Substitutions in an antibody Fv modelled against a DUF559 domain-containing protein

The starting design is an antibody Fv that sits against a basic, partly helical surface of a DUF559 domain-containing protein from the Parcubacteria group. All structures and binding effects are computed, not measured, with designs ranked by their predicted interfaces.

Target sequence: MTDLYNKKEYTFIRRKLRKETPKGEQILWQKLRRKTLGCKFRRQYGIGKYVVDFYCQELRLAIEVDGITHEDKADYEKERNQFLKCKNIKVLHFRSEEIFYNLDNLVEGLYNLCEELKTKL

Starting design: VH: EVQLVQSGAEVKKPGASVKVSCKASGYTFTDYEMYWVRQAPGQGLEWIGEIEPESGKTNFNEKFKSRATLTVDTSTSTAYLELSSLRSEDTAVYYCARDSYYDYWGQGTLVTVSS VL: DIQMTQSPSSLSASVGDRVTITCKASQNIYDFLAWFQQKPGKAPKGLIYSADNLDSGVPSRFSGSGSGTDFTLTISSLQPEDFATYYCQQQLSYPYTFGQGTKVEIK

A model of the two together, with the target as the first chain:
């Protein structure tokens, strides 16, 4: 019974699946690139000492997939959020699960937000 | 009008390098990635890699990663593919293409590798 | 790498025929699939993007369908200028692989 819950083979299988499955970030990029939402997004964009997954300079909109919400980096995340907020940058957070299983609704919502932000310029 | 104009045909010996140019016009060069595809005689299409002109970031097909270099010159709106350590199987037509929904392709550059 | 398999490898059809070409991905690629037409001695030309969207200037007799792993390009009424080789390409993850091509001959 204990061996079932502690099997290292399950960890290996999960790693293999991750390598062969596109990351949520990669899937989302295919919907952001080519000005698909009517504005230019950049990948792995540096803002001060921080890097965001995607950034649209026109809208001052940053998008993060999973990567910045890890609980063991609470001090770093607070400092980063304060910095981005001081720069008047809006930050959206998505989980890969939402991208994998609800992409169309996610993209529609993001489009609507982008249109709303354009009217506030 | 969007245009991609490539450099002329090349004849190379095995072990040499070739650098193919792709001059873009009619659009904002830094707004779209540029990718490269090749086609050996009588064969299908093979994706080589891409470059983001603004950042210089590249992504490659692993098959070419050790021998291919992609660069851009944003001041002239020109993309470059350099392929080193050429072999006879590298004989192909090399295309640049803008990565967009309304795709635009260069006219192709024949590279012939023969001893 | 994501493998793309086209069927058939070649076909012959008459003007006016309905032609169907299939493309199968080795894993889920959602709708990230494009179709290209290539005539001899010419660069490829985009026909369909995102599985079912016609590229600019492409005649309405061309249509695409499918999602996930199974995709179809249809020519509703084959014309003499449609003699070409057709390629699918997955655009989800690197390398953006092409299918092996389908040669359409008009007879």
């Amino acid at each position: 019974m204990t061996d079932l819950y502690n099997k290292k083979e399950y960890t290996f299988i999960r790693r293999k699946l991750r390598k062969e499955t596109p990351k949520g970030e990669q899937i989302l990029w295919q919907k952001l690139r080519r000005k698909t939402l009517g504005c230019k997004f950049r990948r792995q964009y540096g803002i001060g000492k921080y890097v965001v997954d995607f950034y649209c300079q026109e809208l001052r909109l940053a998008i993060e997939v999973d990567g910045i919400t890890h609980e063991d980096k609470a001090d770093y995340e607070k400092e980063r959020n304060q910095f981005l907020k001081c720069k008047n940058i809006k930050v959206l957070h998505f989980r890969s699960e939402e991208i994998f299983y609800n992409l169309d609704n996610l993209v529609e919502g993001l489009y609507n937000l982008c249109e709303e932000l354009k009217t506030k310029l | 009008e969007v245009q991609l104009v490539q450099s002329g045909a090349e004849v190379k010996k095995p072990g040499a390098s070739v650098k193919v140019s792709c001059k873009a016009s009619g659009y904002t060069f830094t707004d779209y990635e540029m990718y490269w595809v090749r086609q050996a005689p009588g064969q299908g299409l093979e994706w080589i890699g891409e470059i983001e002109p603004e950042s210089g970031k590249t992504n490659f097909n692993e098959k070419f990663k050790s021998r291919a270099t992609l660069t851009v010159d944003t001041s002239t709106s020109t993309a470059y593919l350099e392929l080193s350590s050429l072999r006879s199987e590298d004989t192909a037509v090399y295309y640049c293409a803008r990565d967009s929904y309304y795709d635009y392709w260069g006219q192709g550059t024949l590279v012939t590798v023969s001893s | 790498d994501i493998q793309m398999t086209q069927s058939p490898s070649s076909l012959s059809a008459s003007v006016g025929d309905r032609v169907t070409i299939t493309c199968k991905a080795s894993q889920n690629i959602y709708d990230f699939l494009a179709w290209f037409q290539q005539k001899p001695g010419k660069a490829p030309k985009g026909l369909i993007y995102s599985a079912d969207n016609l590229d600019s200037g492409v005649p309405s007799r061309f249509s695409g369908s499918g999602s996930g792993t199974d995709f179809t390009l249809t020519i509703s009424s084959l014309q003499p200028e449609d003699f070409a080789t057709y390629y699918c390409q997955q655009q989800l993850s690197y390398p953006y692989t092409f299918g092996q091509g389908t040669k359409v001959e008009i007879k």

Numbering is sequential along each chain, and binder residues are marked VH or VL. The VH loops are acidic: VH Glu33, Glu50 and Glu52 form salt bridges with target Arg43, VH Glu33, Glu50 and Asp99 with target Arg33, and VH Glu54 with target Lys40 and Arg42. VH Asp99 also pairs with target Arg34, and VH Asp31 with target Lys35. Alongside, VL Tyr30, Phe32 and Leu92 gather around target Ile27.

The first mutant changes VH Glu33 to Phe and ranks far better than the start. The glutamate paired with target Arg33 and Arg43, whereas the ring lies against target Trp29 and Arg33. The other binder contacts with Arg43 also disappear, while VH Glu52 pairs with target Lys40. Covering the tryptophan and arginine with an aromatic ring is apparently worth more than the lost salt bridges. This mutant becomes the working design.

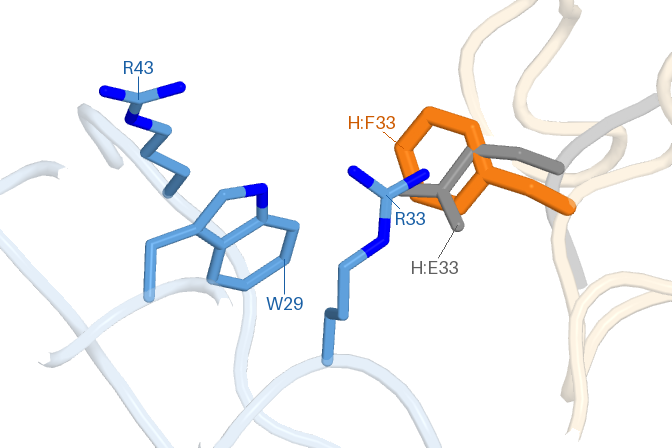
VH Glu33 to Phe near target Trp29, Arg33 and Arg43, with the old side chain gray, the new one orange and target residues blue. Throughout, dashed lines are the polar contacts of just the one model drawn; the description keeps to bonds found in a majority of the models.

Changing VL Tyr30 to Gly ranks worse than the working design. The tyrosine rests on target Ile27, and glycine keeps no stable contact, probably leaving that hydrophobic side chain less covered. The tyrosine stays.

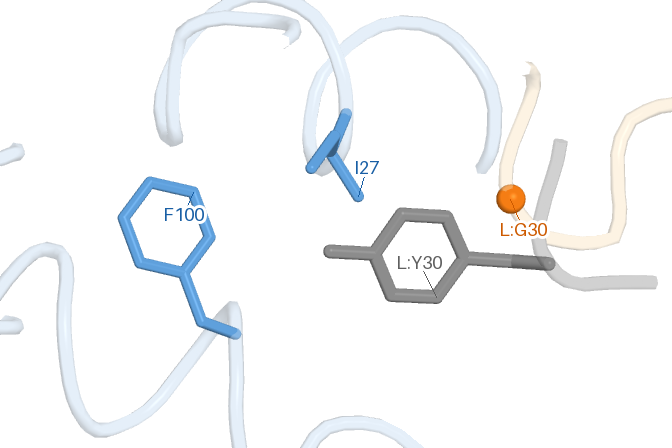
VL Tyr30 to Gly, with target Ile27 and Phe100.

A mutant combining VH Asp99 to Tyr with VL Phe32 to Asn ranks far worse. It removes both the carboxylate that bridges target Arg33 and Arg34 and the ring that lies against target Ile27, Gln30, Lys31 and Leu103. The mutant cannot be placed reliably on the target, and either loss could be responsible.

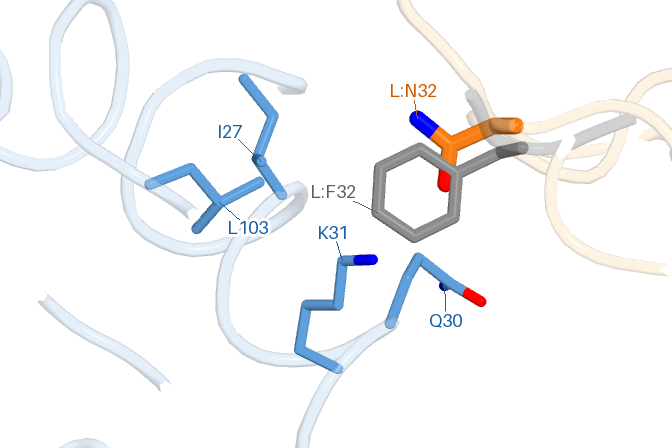
VL Phe32 to Asn, overlaid on the earlier pose, with target Ile27, Gln30, Lys31 and Leu103.

With VH Asp99 to Ser and VL Leu92 to Arg, the ranking is far worse, and the binding position is uncertain. Serine lacks the charge for the two target arginines. The leucine touched target Ile27, and its replacement brings positive charge toward an already basic protein. Both effects are plausible, and neither substitution is kept.

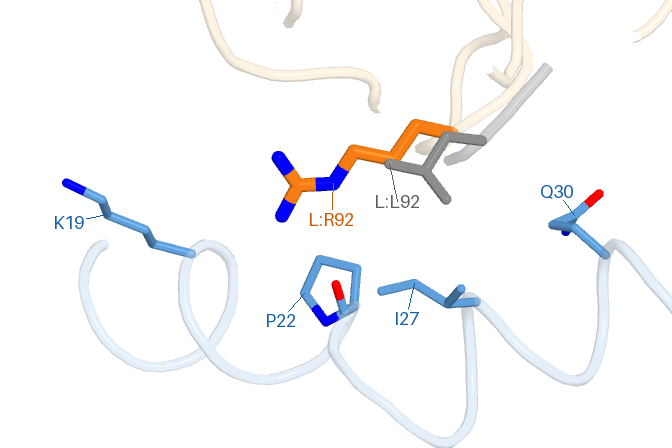
VL Leu92 to Arg, overlaid on the earlier pose, with target Lys19, Pro22, Ile27 and Gln30.

Replacing VH Tyr101 with Ala gives a mutant that ranks better. The tyrosine lay against target Arg34 and Thr36, while alanine only grazes Arg34. VL Gln91 now presses against that arginine, although the VH Glu52 salt bridge to target Lys40 and a VL Leu92 backbone hydrogen bond to target Gln26 are lost. The smaller side chain may let the loops settle more comfortably around Arg34. VH Ala101 joins the working design.

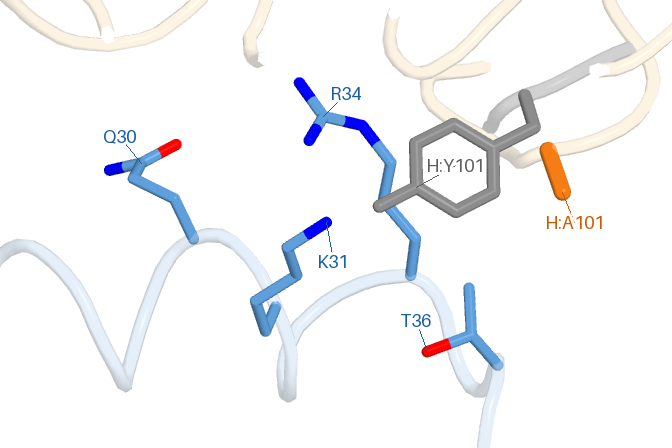
VH Tyr101 to Ala, with target Gln30, Lys31, Arg34 and Thr36.

VH Asp99 to Ile together with VL Leu92 to Gln ranks far worse. Isoleucine cannot form salt bridges with target Arg33 and Arg34, and glutamine puts a polar amide where leucine met target Pro22 and Ile27. No dependable pose emerges, and the two effects cannot be separated.

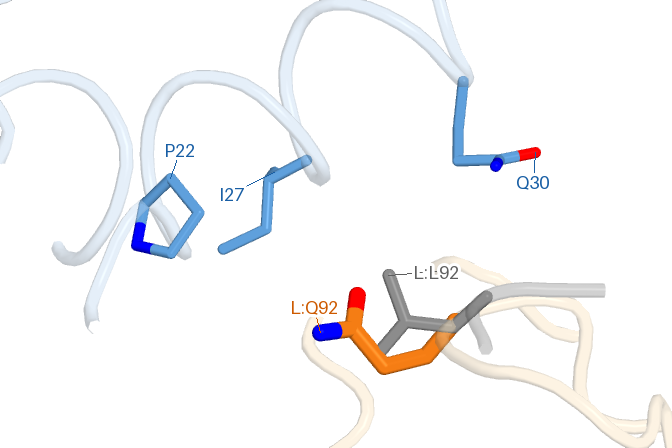
VL Leu92 to Gln, with target Pro22, Ile27 and Gln30.

The pairing of VL Tyr30 to Phe and VL Tyr96 to Asp also ranks far worse, with no clear placement on the target. The first substitution removes only a hydroxyl from the ring on target Ile27 and Phe100. The second replaces a ring whose hydroxyl hydrogen-bonds to target Gln30 and Arg33 with a short, charged group. That is the more drastic chemical change, though its share of the outcome is unknown.

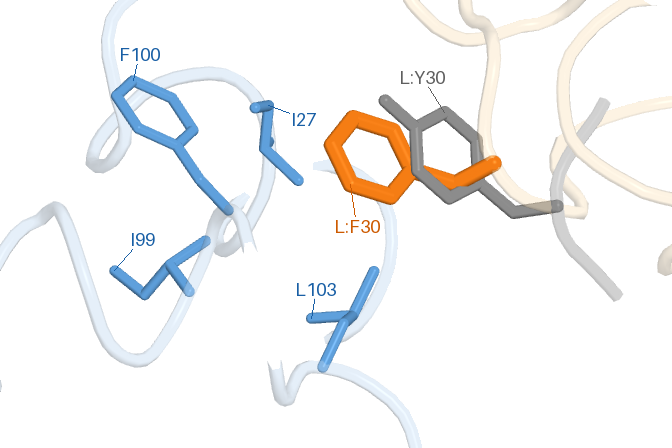
VL Tyr30 to Phe, with target Ile27, Ile99, Phe100 and Leu103.

When VH Glu54 to Asn accompanies VL Tyr30 to Phe, the mutant ranks far worse. The phenylalanine preserves the contacts with target Ile27 and Phe100. The shorter, neutral asparagine still touches target Arg42 but loses the salt bridges to it and to Lys40. This points toward VH position 54 without clearing the VL substitution, and both are dropped.

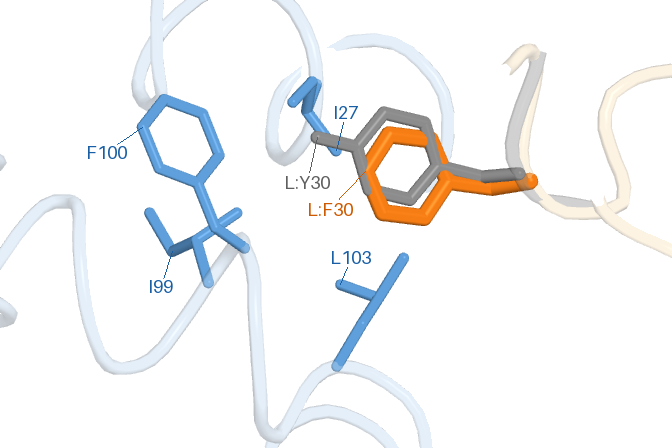
VL Tyr30 to Phe in this double mutant, with target Ile27, Ile99, Phe100 and Leu103.

On its own, VH Glu50 to Tyr ranks far worse. The salt bridge to target Arg33 is forfeited, and the pose becomes unreliable. With VH Phe33 already against that arginine, a further ring may crowd the site while withdrawing a compensating charge.

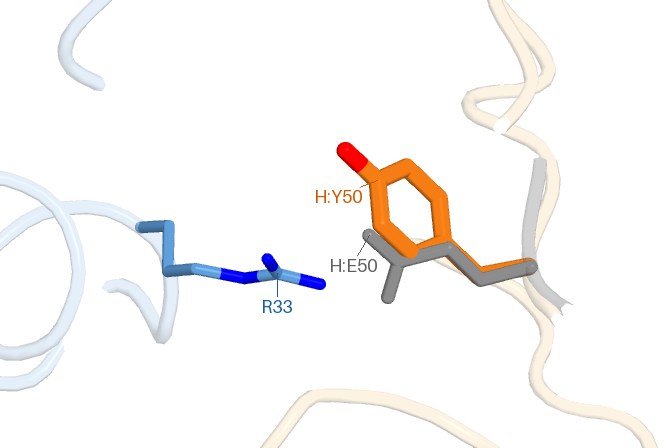
VH Glu50 to Tyr, overlaid on the earlier pose, with target Arg33.

The single substitution VH Asp99 to Ala ranks far worse as well. The Fv adopts a different pose, in which the alanine merely brushes target Lys85 instead of engaging Arg33 and Arg34. The aspartate therefore seems to anchor the interface, and its loss may be enough to explain the earlier mutants carrying Tyr, Ser or Ile here.

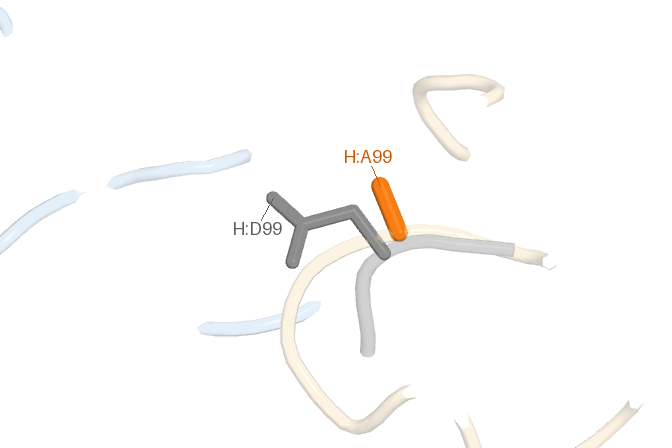
VH Asp99 to Ala, with the earlier binder overlaid on the new pose and no target residue near enough to draw.

Combining VH Ser100 to Gly with VH Tyr102 to Glu ranks better. VH position 100 only skims target Arg34 before and after, and position 102 has no lasting target contact in either form. Nearby, however, the backbones of VH Ala101 and VL Gln91 gain hydrogen bonds to Arg34, and VL Ser50 gains one to target Lys31, while VL Leu92 leaves target Ile27. Glycine may ease the loop's fit, and glutamate may complement the basic surface, but neither is tested alone. Both enter the working design.

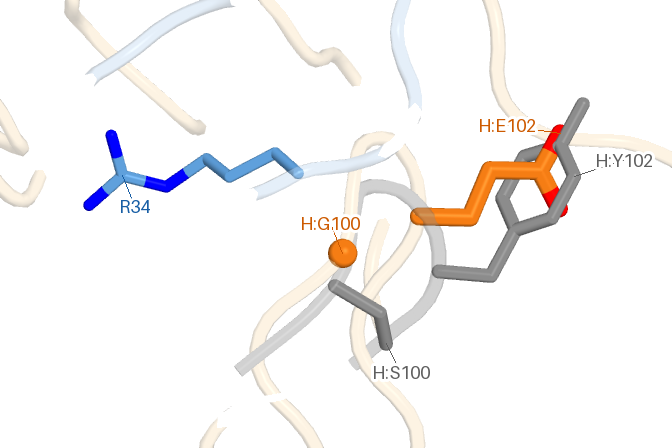
VH Ser100 to Gly and VH Tyr102 to Glu, with target Arg34.

Shortening VH Glu54 to Asp ranks far worse. The salt bridges to target Lys40 and Arg42 persist, although VH Asp31 no longer rests against target Lys35 and VL Gln91 loses a backbone hydrogen bond to target Gln30. These contacts do not readily explain so large a drop. Since asparagine is also shorter than glutamate, reach may matter here.

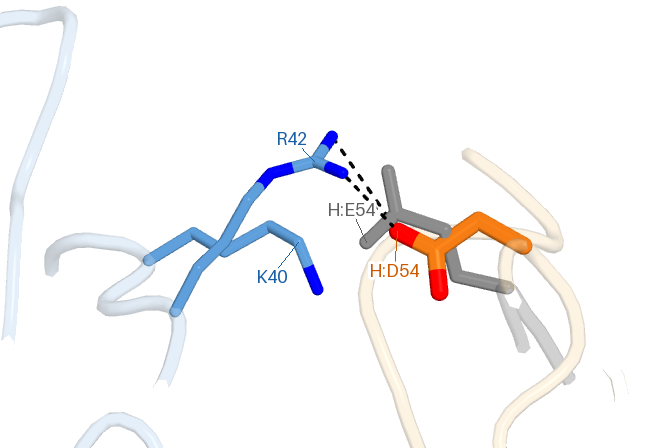
VH Glu54 to Asp, with target Lys40 and Arg42.

VL Tyr96 to Phe ranks about the same as the working design. The hydrogen bonds to target Gln30 and Arg33 go with the hydroxyl, but the ring sits against Gln30 and VL Tyr94 takes up a hydrogen bond to Arg33. The hydroxyl thus looks dispensable, perhaps because a neighbor compensates. The working design keeps its tyrosine.

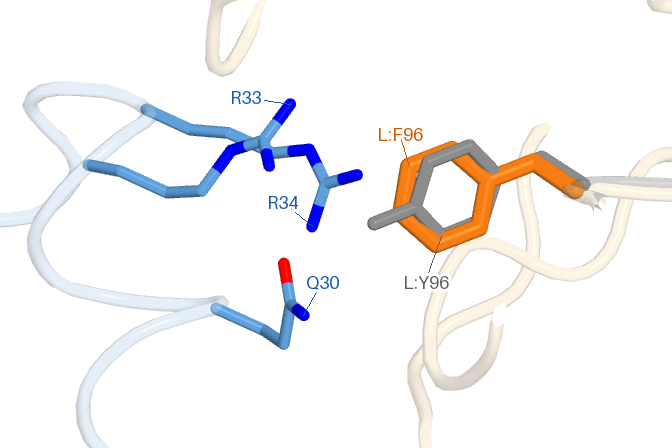
VL Tyr96 to Phe, with target Gln30, Arg33 and Arg34.

A mutant bearing VH Glu54 to Asp and VL Tyr30 to Leu ranks far worse. Aspartate again pairs with target Lys40 and Arg42, and leucine still covers target Ile27 and Phe100. VL Leu92 gains contacts, but the backbone hydrogen bonds from VH Ala101 and VL Gln91 to target Arg34 vanish. The aspartate alone already ranks far worse, so the leucine's effect is unresolved.

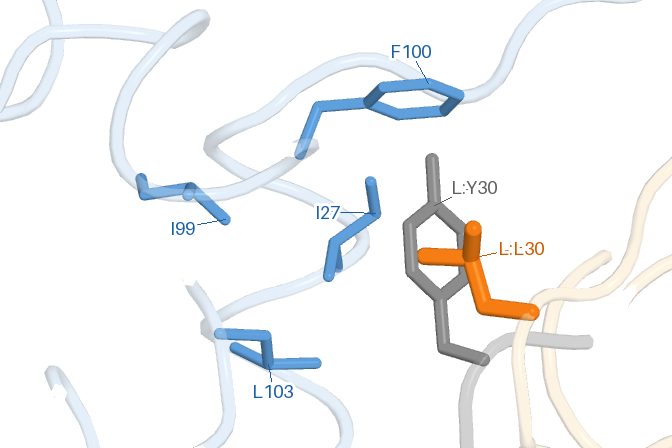
VL Tyr30 to Leu, with target Ile27, Ile99, Phe100 and Leu103.

The best design overall carries VH Glu33 to Phe, Ser100 to Gly, Tyr101 to Ala and Tyr102 to Glu, with VL unchanged. It ranks far better than the start, and its interface is predicted with confidence.

Final design: VH: EVQLVQSGAEVKKPGASVKVSCKASGYTFTDYFMYWVRQAPGQGLEWIGEIEPESGKTNFNEKFKSRATLTVDTSTSTAYLELSSLRSEDTAVYYCARDGAEDYWGQGTLVTVSS VL: DIQMTQSPSSLSASVGDRVTITCKASQNIYDFLAWFQQKPGKAPKGLIYSADNLDSGVPSRFSGSGSGTDFTLTISSLQPEDFATYYCQQQLSYPYTFGQGTKVEIK

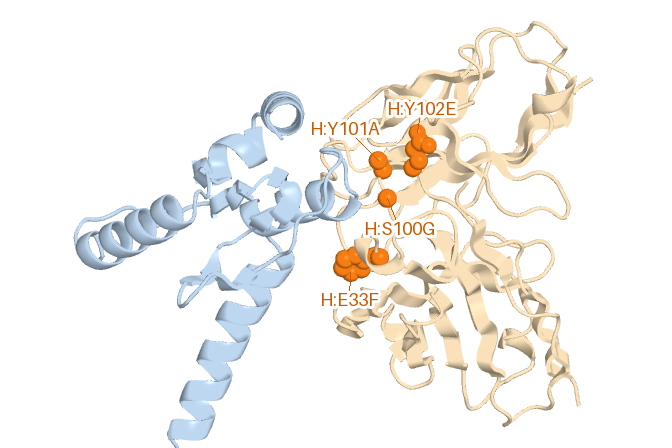
The final complex, with the target pale blue, the binder pale orange and side chains that differ from the start as orange spheres.

For this target, the predictions favor well-placed acids beside hydrophobic cover. VH Asp99 serves target Arg33 and Arg34, VH Glu50 supports Arg33, and VH Glu54 reaches target Lys40 and Arg42, where even aspartate is a poor substitute. An aromatic ring is preferred to an acid at VH position 33, against target Trp29 and Arg33. Small residues at VH positions 100 and 101 appear to suit the approach to Arg34, although the glycine is supported only together with VH Glu102. VL Tyr30 and Phe32 cover the patch around target Ile27, and either Tyr or Phe serves at VL position 96. The predictions argue against neutralizing VH Asp99, putting tyrosine at VH position 50, shortening VH Glu54 or stripping the side chain from VL position 30. Polar or charged replacements at VL positions 32, 92 and 96 also rank poorly, but only double mutants test them.